The target was UDP-glucose 4-epimerase.

Target sequence: MVSEGTPEPAATPATDDACDLGDPAALASEDTAAIPGVVDARPEVAGERASRLAFTPAAIELIERLWAMHGPLMFHQSGGCCDGSAPMCYQDGEFKTGGQDVKLGTLELPPTAGEPHPREIGFWMSREQFAVWAHTHLTIDAVPGRGSGFSLEAPEGQRFLIRSRLLT

Starting binder sequence: MFILFRILELKPPILPMMSENDVRYVEEQLRYAIDSGDEEDFEDLFAQMQRFARINAPYYYAKFQ

Folding the sequences together gives this model.
Amino acid sequence: MVSEGTPEPAATPATDDACDLGDPAALASEDTAAIPGVVDARPEVAGERASRLAFTPAAIELIERLWAMHGPLMFHQSGGCCDGSAPMCYQDGEFKTGGQDVKLGTLELPPTAGEPHPREIGFWMSREQFAVWAHTHLTIDAVPGRGSGFSLEAPEGQRFLIRSRLLT
Amino acid sequence: MFILFRILELKPPILPMMSENDVRYVEEQLRYAIDSGDEEDFEDLFAQMQRFARINAPYYYAKFQ
């Protein structure tokens, strides 16, 4: 039994895709205190002027590791409705997007050493998920744990998760 | 030392379960390929499923190499 006896990281929050969808406030975490050092993504949704997507320093550190191993990256959120849901991280282009997808934002990172252009990482959602998250701000964090098997971070001992708050 | 050595001496592990997000990935990419009708999109999905198995079921890949 490979890794079945390995303890899960102690600080793993519950990832539960079965959420109460009736109240937008129930989608936001009561612990909405700003996480220091977050990086705002550029908004990509028509009509949205302020960013509603951000990444913590821990998430960016994991992203830097994944980029070094795999090259350009993308994120996609296709399920989950509650705080602690997990986005998926793929090599850029490995999740094929179409009319059922919304680009929520773009994370911009400094160029790799010796390269002239900033790195851009798109964050996508299904239209179904976009409707679920319509009134929330999303902060992408990274914590100890294991991501889903198609997600690039799965073997890395960390997993991505969404920390959410209600937009007012 | 390492649990991997002991695993090679035991019964094969249960195949890794797909998370709900893994299932959604397959469903969305299969839908994309069906809608496009492009054989390359099916081939890309199957390559990703092979990669999934290689990373998440290494016992079977090691055994059959």

All structures here are computed models of the binder with its target, and the binding outcomes are predictions from those models, not measurements.

## Variant 1: Y32F/Q48A

Y32F/Q48A was predicted to strengthen binding relative to the starting design. In the binder's second helix, Phe32 lay against target Lys96 and Thr97 just as Tyr32 had, so the hydroxyl appeared dispensable. In the third helix, Gln48 had hydrogen-bonded to target Glu94, whereas Ala48 only grazed Glu94 and Phe150. These contacts did not explain the gain, and neither change could be credited alone. This variant became the incumbent.

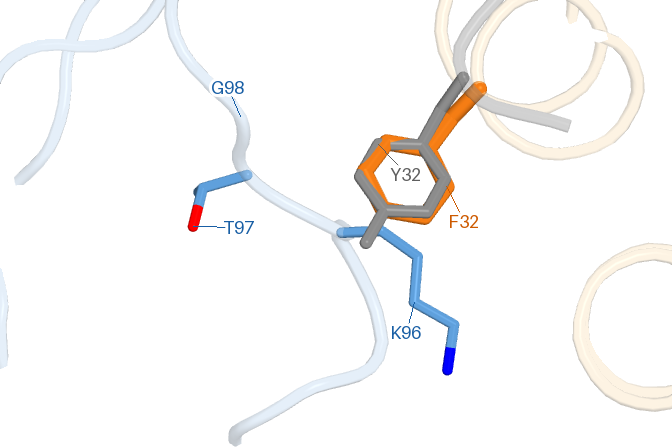
Y32F beside target Lys96, Thr97 and Gly98, with the old side chain in gray, the new one in orange and the target's residues in blue. Throughout, dashed lines are the polar contacts of just the one model drawn; the text counts only contacts that most of the models share.

## Variant 2: Y25L/E28K

With Y25L/E28K, predicted affinity fell sharply. Binder Tyr25, in the second helix, had rested against target Tyr90, Glu94, Phe95 and Phe150 and hydrogen-bonded to the Glu94 backbone. Leu25 still reached the three aromatic residues but lost Glu94. Lys28 kept the contact Glu28 had made with target Phe95 and added Ser78. Leucine may have filled this aromatic site less well than a flat ring, although the charge reversal at position 28 could also have contributed.

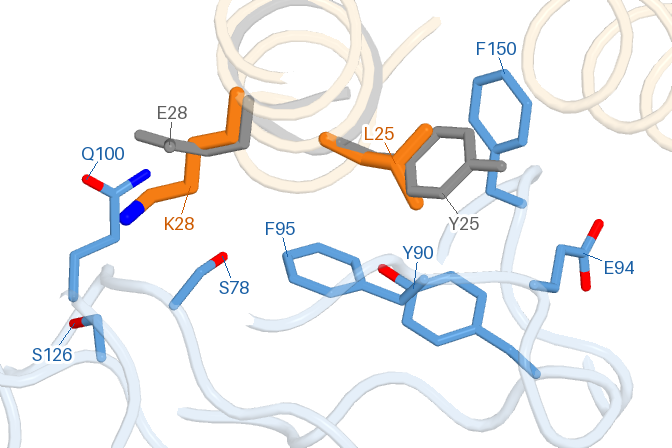
Y25L/E28K among target Ser78, Tyr90, Glu94, Phe95 and Phe150.

## Variant 3: N21D/Y25F

N21D/Y25F was expected to enhance affinity. Near the start of the binder's second helix, Asp21 preserved the hydrogen bond of Asn21 to the backbone of target Ala86 and its contact with Met88, and added a hydrogen bond to Ser85. Phe25 gave up the bond to the target's Glu94 backbone but retained all four neighbors, suggesting that the ring mattered more than the hydroxyl. Binder Arg51 also gained contacts with target Phe150 and Leu152. Both changes were carried forward, their separate effects unresolved.

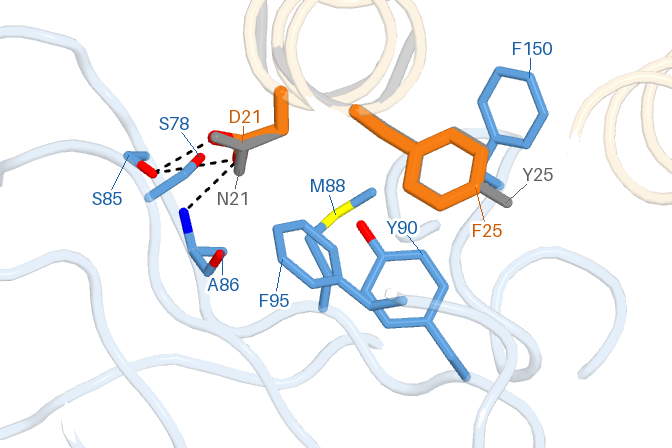
N21D/Y25F with target Ser85, Ala86, Met88, Tyr90, Phe95 and Phe150.

## Variant 4: E20K/D22T

E20K/D22T was predicted to be strongly deleterious. Binder Asp22, in the second helix, had nestled against the target's Ser148–Phe150 loop and hydrogen-bonded to the backbone of Gly149 and Phe150. Thr22 retained only a contact with Phe150. Binder Glu20 had merely brushed target Asp83, while Lys20 formed a salt bridge with target Asp20. A carboxylate is a good partner for backbone NH groups, and its removal at position 22 probably outweighed the new ion pair.

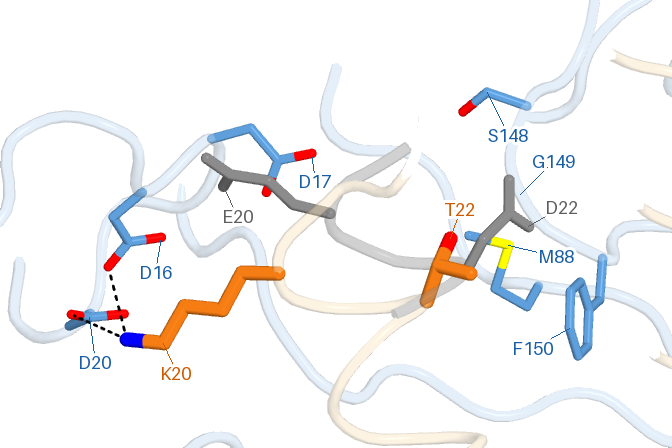
E20K/D22T with target Asp20, Ser148, Gly149 and Phe150.

## Variant 5: R24Q/F25K

R24Q/F25K was inferior to the incumbent by the score. Binder Gln24 touched target Ser78, as Arg24 had, and also Gly79. Lys25 ran alongside target Tyr90, Phe95 and Phe150 and formed a salt bridge with Glu94. Elsewhere, binder Asp21 lost target Met88, and binder Arg51 lost its hydrogen bond to the Phe150 backbone. A flexible, charged chain was plausibly a poor substitute for a ring among aromatic residues, even with an acidic partner nearby.

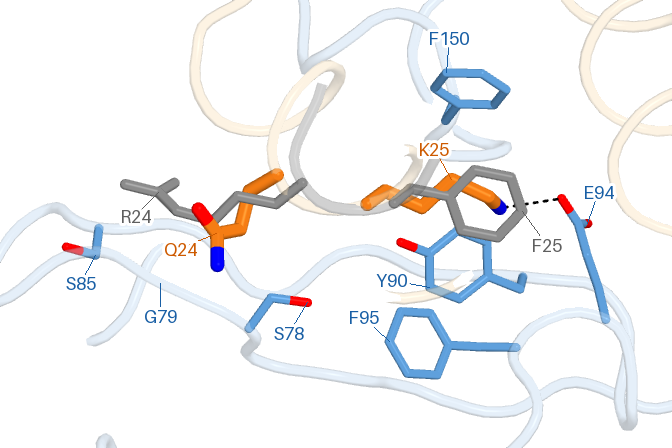
R24Q/F25K with target Ser78, Gly79, Tyr90, Glu94, Phe95 and Phe150.

## Variant 6: I55K/N56H

The pair I55K/N56H, in the binder's third helix, was predicted to weaken binding. Lys55 kept the contact of Ile55 with target Pro155 and added hydrogen bonds to the backbone of Gly149 and Ser151. Asn56 had hydrogen-bonded to target Arg146, which His56 scarcely reached. Binder Ala48 and Met49 both lost contact with target Phe150, so the new polar bonds may have come at the expense of packing further along the helix.

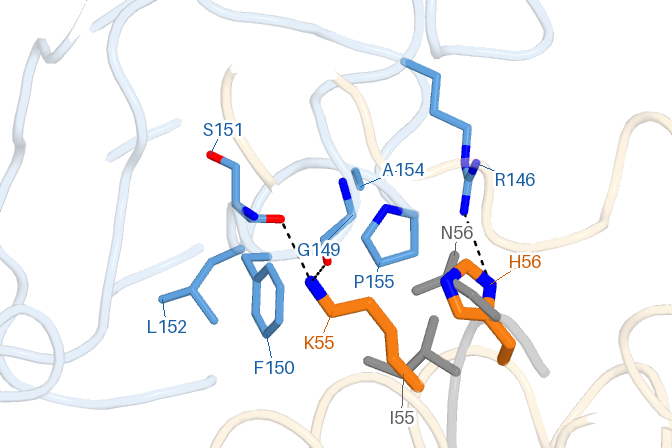
I55K/N56H with target Arg146, Gly149, Ser151 and Pro155.

## Variant 7: R24W/R31N

R24W/R31N was predicted to be neutral, and the incumbent was retained. In the binder's second helix, Arg24 had touched target Ser78, whereas the broad ring of Trp24 spread over His76, Ser78, Gly79, Gly80 and Phe95. Binder Arg31 had only skimmed target Gln100, and Asn31 made no lasting contact. Covering this small-residue, largely polar patch may have been worth little, or the two changes may have offset each other.

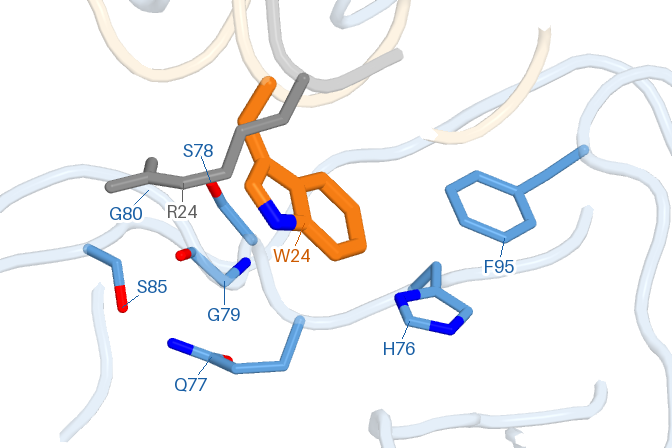
R24W with target His76, Ser78, Gly79, Gly80 and Phe95.

## Variant 8: A48E

Predicted affinity dropped steeply with A48E. Binder Ala48 had sat against target Glu94 and Phe150. Glu48 still touched Phe150 but brought its negative charge close to that of Glu94. In the second helix, binder Asp22 lost its packing against target Ser148 and Gly149, and in the preceding loop Ser19 lost its hydrogen bond to Ser148. Repulsion was the likely cause, since uncharged glutamine, of similar size, had been able to hydrogen-bond to Glu94.

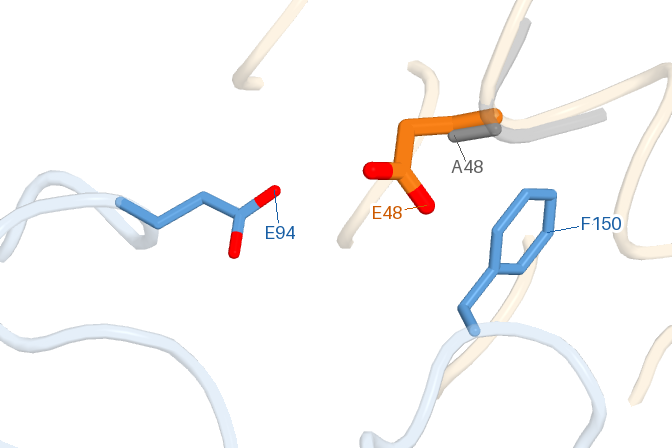
A48E with target Glu94 and Phe150, the old binder laid onto the new pose.

## Variant 9: R51W

R51W was expected to reduce affinity greatly. From the binder's third helix, Arg51 had formed a salt bridge with target Glu94, hydrogen-bonded to the Phe150 backbone and leaned on Leu152. Trp51 lay against Phe150 and Leu152 but made neither polar interaction, and binder Ala48 lost contact with Glu94. Arginine seemed to tie two target loops together through its charge and hydrogen-bond donors, a role that aromatic bulk did not fill.

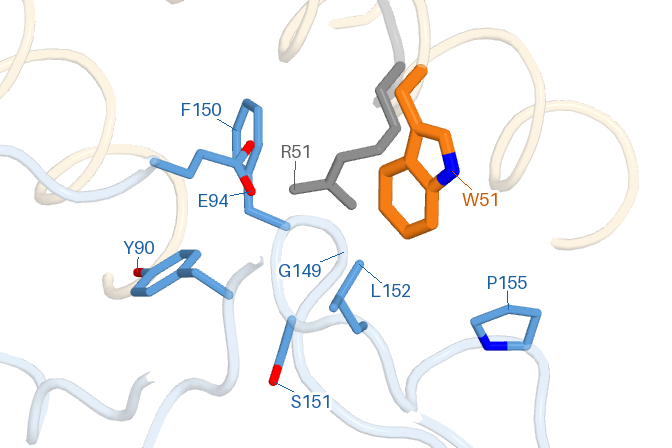
R51W with target Glu94, Phe150 and Leu152.

## Variant 10: S19D

S19D was predicted to be beneficial. In the loop before the binder's second helix, Ser19 had hydrogen-bonded to target Ser148, and Asp19 kept that bond while also packing against the serine. Binder Glu28, Asp41 and Ile55 gained contacts with target Phe95, Lys96 and Leu152, respectively, though Phe25 lost Glu94 and Ala48 lost Phe150. The carboxylate may have been a better acceptor for the serine hydroxyl, and aspartate can also stabilize the start of a helix. This variant became the incumbent.

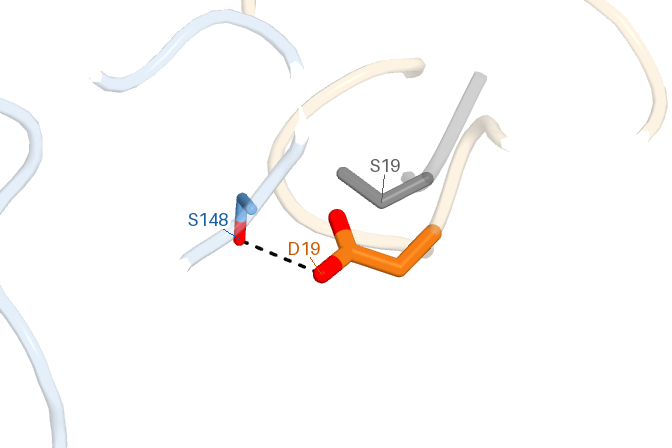
S19D beside target Ser148.

## Variant 11: P13A

The single change P13A was predicted to weaken binding. Neither proline nor alanine at this binder loop position made a persistent contact with the target. Binder Met18 and Ala48 gained contact with target Phe150, while Glu28, Phe32 and Asp41 lost packing against the target's Phe95–Thr97 stretch. Direct contacts offered no explanation, but the rigid proline may have helped shape the loop and position the helices.

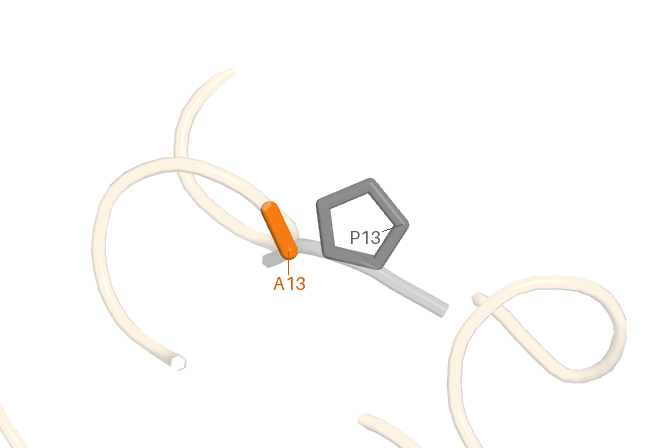
P13A, with the old binder laid onto the new pose and no target residue close enough to be drawn.

## Variant 12: R51Q

R51Q was far inferior to the incumbent by the score. Binder Gln51 held none of the interactions of Arg51 with target Glu94, Phe150 and Leu152. Nearby, binder Ala48 lost Glu94, and Ile55 lost Leu152 and Pro155. Together with the tryptophan result, this suggested that neither bulk nor polarity was sufficient, and that the site called for the reach and positive charge of arginine.

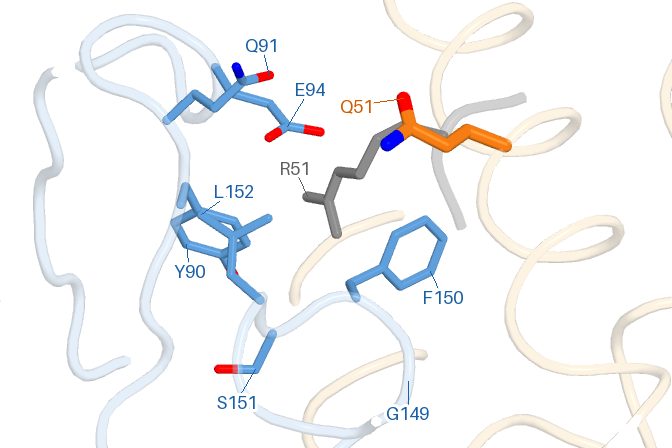
R51Q with target Glu94, Phe150 and Leu152.

## Variant 13: D22E/D41R

For D22E/D41R, predicted affinity fell drastically. The model could not place the binder reliably, so the new contacts were unknown. Binder Asp22 had hydrogen-bonded to the backbone of target Gly149 and Phe150, and binder Asp41, in the third helix, had formed a salt bridge with target Lys96. The extra methylene of Glu22 may have misaligned the carboxylate, and Arg41 would have set a positive charge beside Lys96. Either could have been responsible.

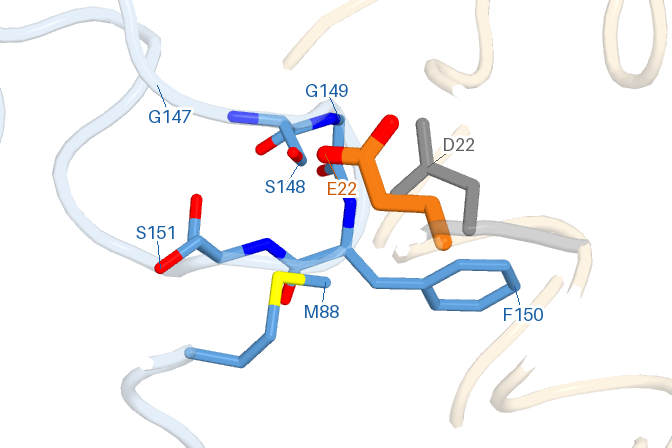
D22E with target Ser148, Gly149 and Phe150, the variant laid onto the earlier design's pose.

## Variant 14: F25N

F25N was predicted to weaken binding severely. Binder Phe25 had touched target Tyr90, Phe95 and Phe150. Asn25 hydrogen-bonded to Tyr90 and still met Phe95, but no longer reached Phe150, and binder Asp41 lost its salt bridge with target Lys96. Unlike the leucine and lysine variants, this one isolated position 25. It supported the inference that a large aromatic ring suited this cluster better than a small polar group with an added hydrogen bond.

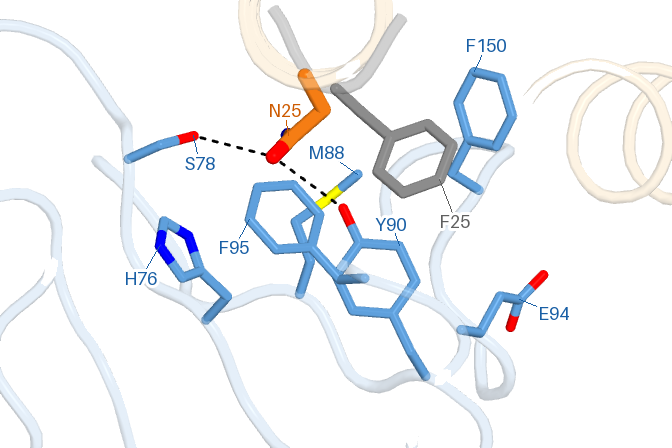
F25N among target Tyr90, Phe95 and Phe150.

## Variant 15: E28R/I55Q

E28R/I55Q left predicted affinity essentially unchanged, and the incumbent stayed. Binder Arg28 kept the contact of Glu28 with target Phe95, reached Gln100 and formed a salt bridge with Asp101. Gln55 preserved the packing of Ile55 against target Leu152 and Pro155 and hydrogen-bonded to the backbone of Gly149 and Ser151. Binder Arg24, Phe32 and Met49 lost target Ser78, Thr97 and Phe150, respectively, which may have canceled the gains. The apparent tolerance of a positive charge at position 28 also made Leu25 the likelier cause of the predicted loss in variant 2.

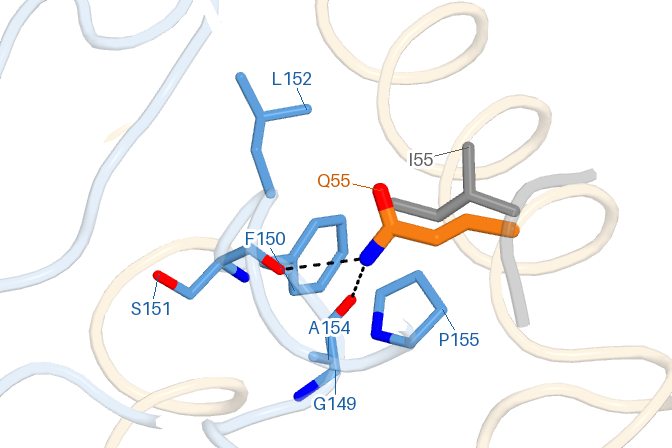
I55Q with target Gly149, Ser151, Leu152 and Pro155.

## Variant 16: F32N/M49N

F32N/M49N was expected to reduce affinity substantially. Binder Phe32 had covered target Lys96 and Thr97, while Asn32 touched only Lys96. In the third helix, Met49 had rested on target Phe150, which Asn49 hardly reached. Binder Asp41 also lost its salt bridge with Lys96. Both changes replaced a large hydrophobic side chain with a small polar one, probably weakening the packing, though their shares could not be separated.

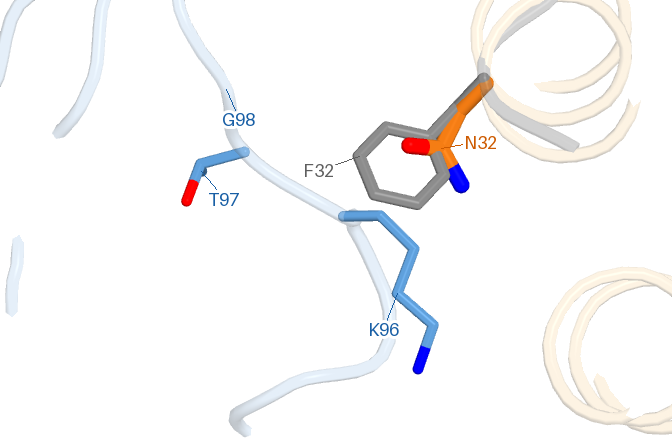
F32N beside target Lys96, Thr97 and Gly98.

## The final design

The best design overall was variant 10, carrying S19D/N21D/Y25F/Y32F/Q48A. It was predicted to bind far more strongly than the starting design, and its interface was modeled with confidence.

Final binder sequence: MFILFRILELKPPILPMMDEDDVRFVEEQLRFAIDSGDEEDFEDLFAAMQRFARINAPYYYAKFQ

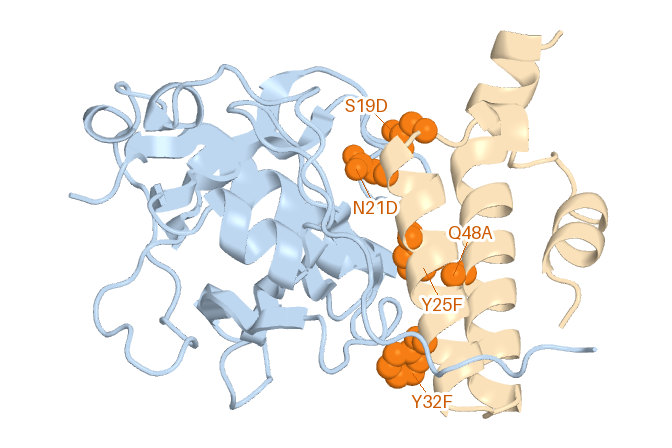
The whole final complex, with the target in pale blue, the binder in pale orange and the side chains that differ from the start as orange spheres.

## What the predictions favored

The predictions favored a hydrophobic center held by precisely placed charges. At binder position 25 they preferred an aromatic ring against target Tyr90, Phe95 and Phe150. Binder Val26, Met49 and Phe52 also packed around Phe150, while Phe32 lay over Lys96 and Thr97. Position 51 called for arginine, linking target Glu94 to the Phe150 backbone, and position 48 suited a small, uncharged residue.

Aspartate was favored at binder position 19, beside target Ser148. The best design also kept it at 22, against the Gly149–Phe150 backbone, and at 41 and 44, paired with target Lys96. The evidence for positions 21, 22, 32, 41 and 49 came only from paired changes, and positions 26, 44 and 52 were never varied.

The predictions argued against an acid at binder position 48 next to target Glu94, replacing Arg51, trading hydrophobic packing for small polar groups, and removing binder Pro13 despite its lack of target contacts. Extra contacts from binder positions 24, 28 and 55 brought no net predicted gain in the combinations tried.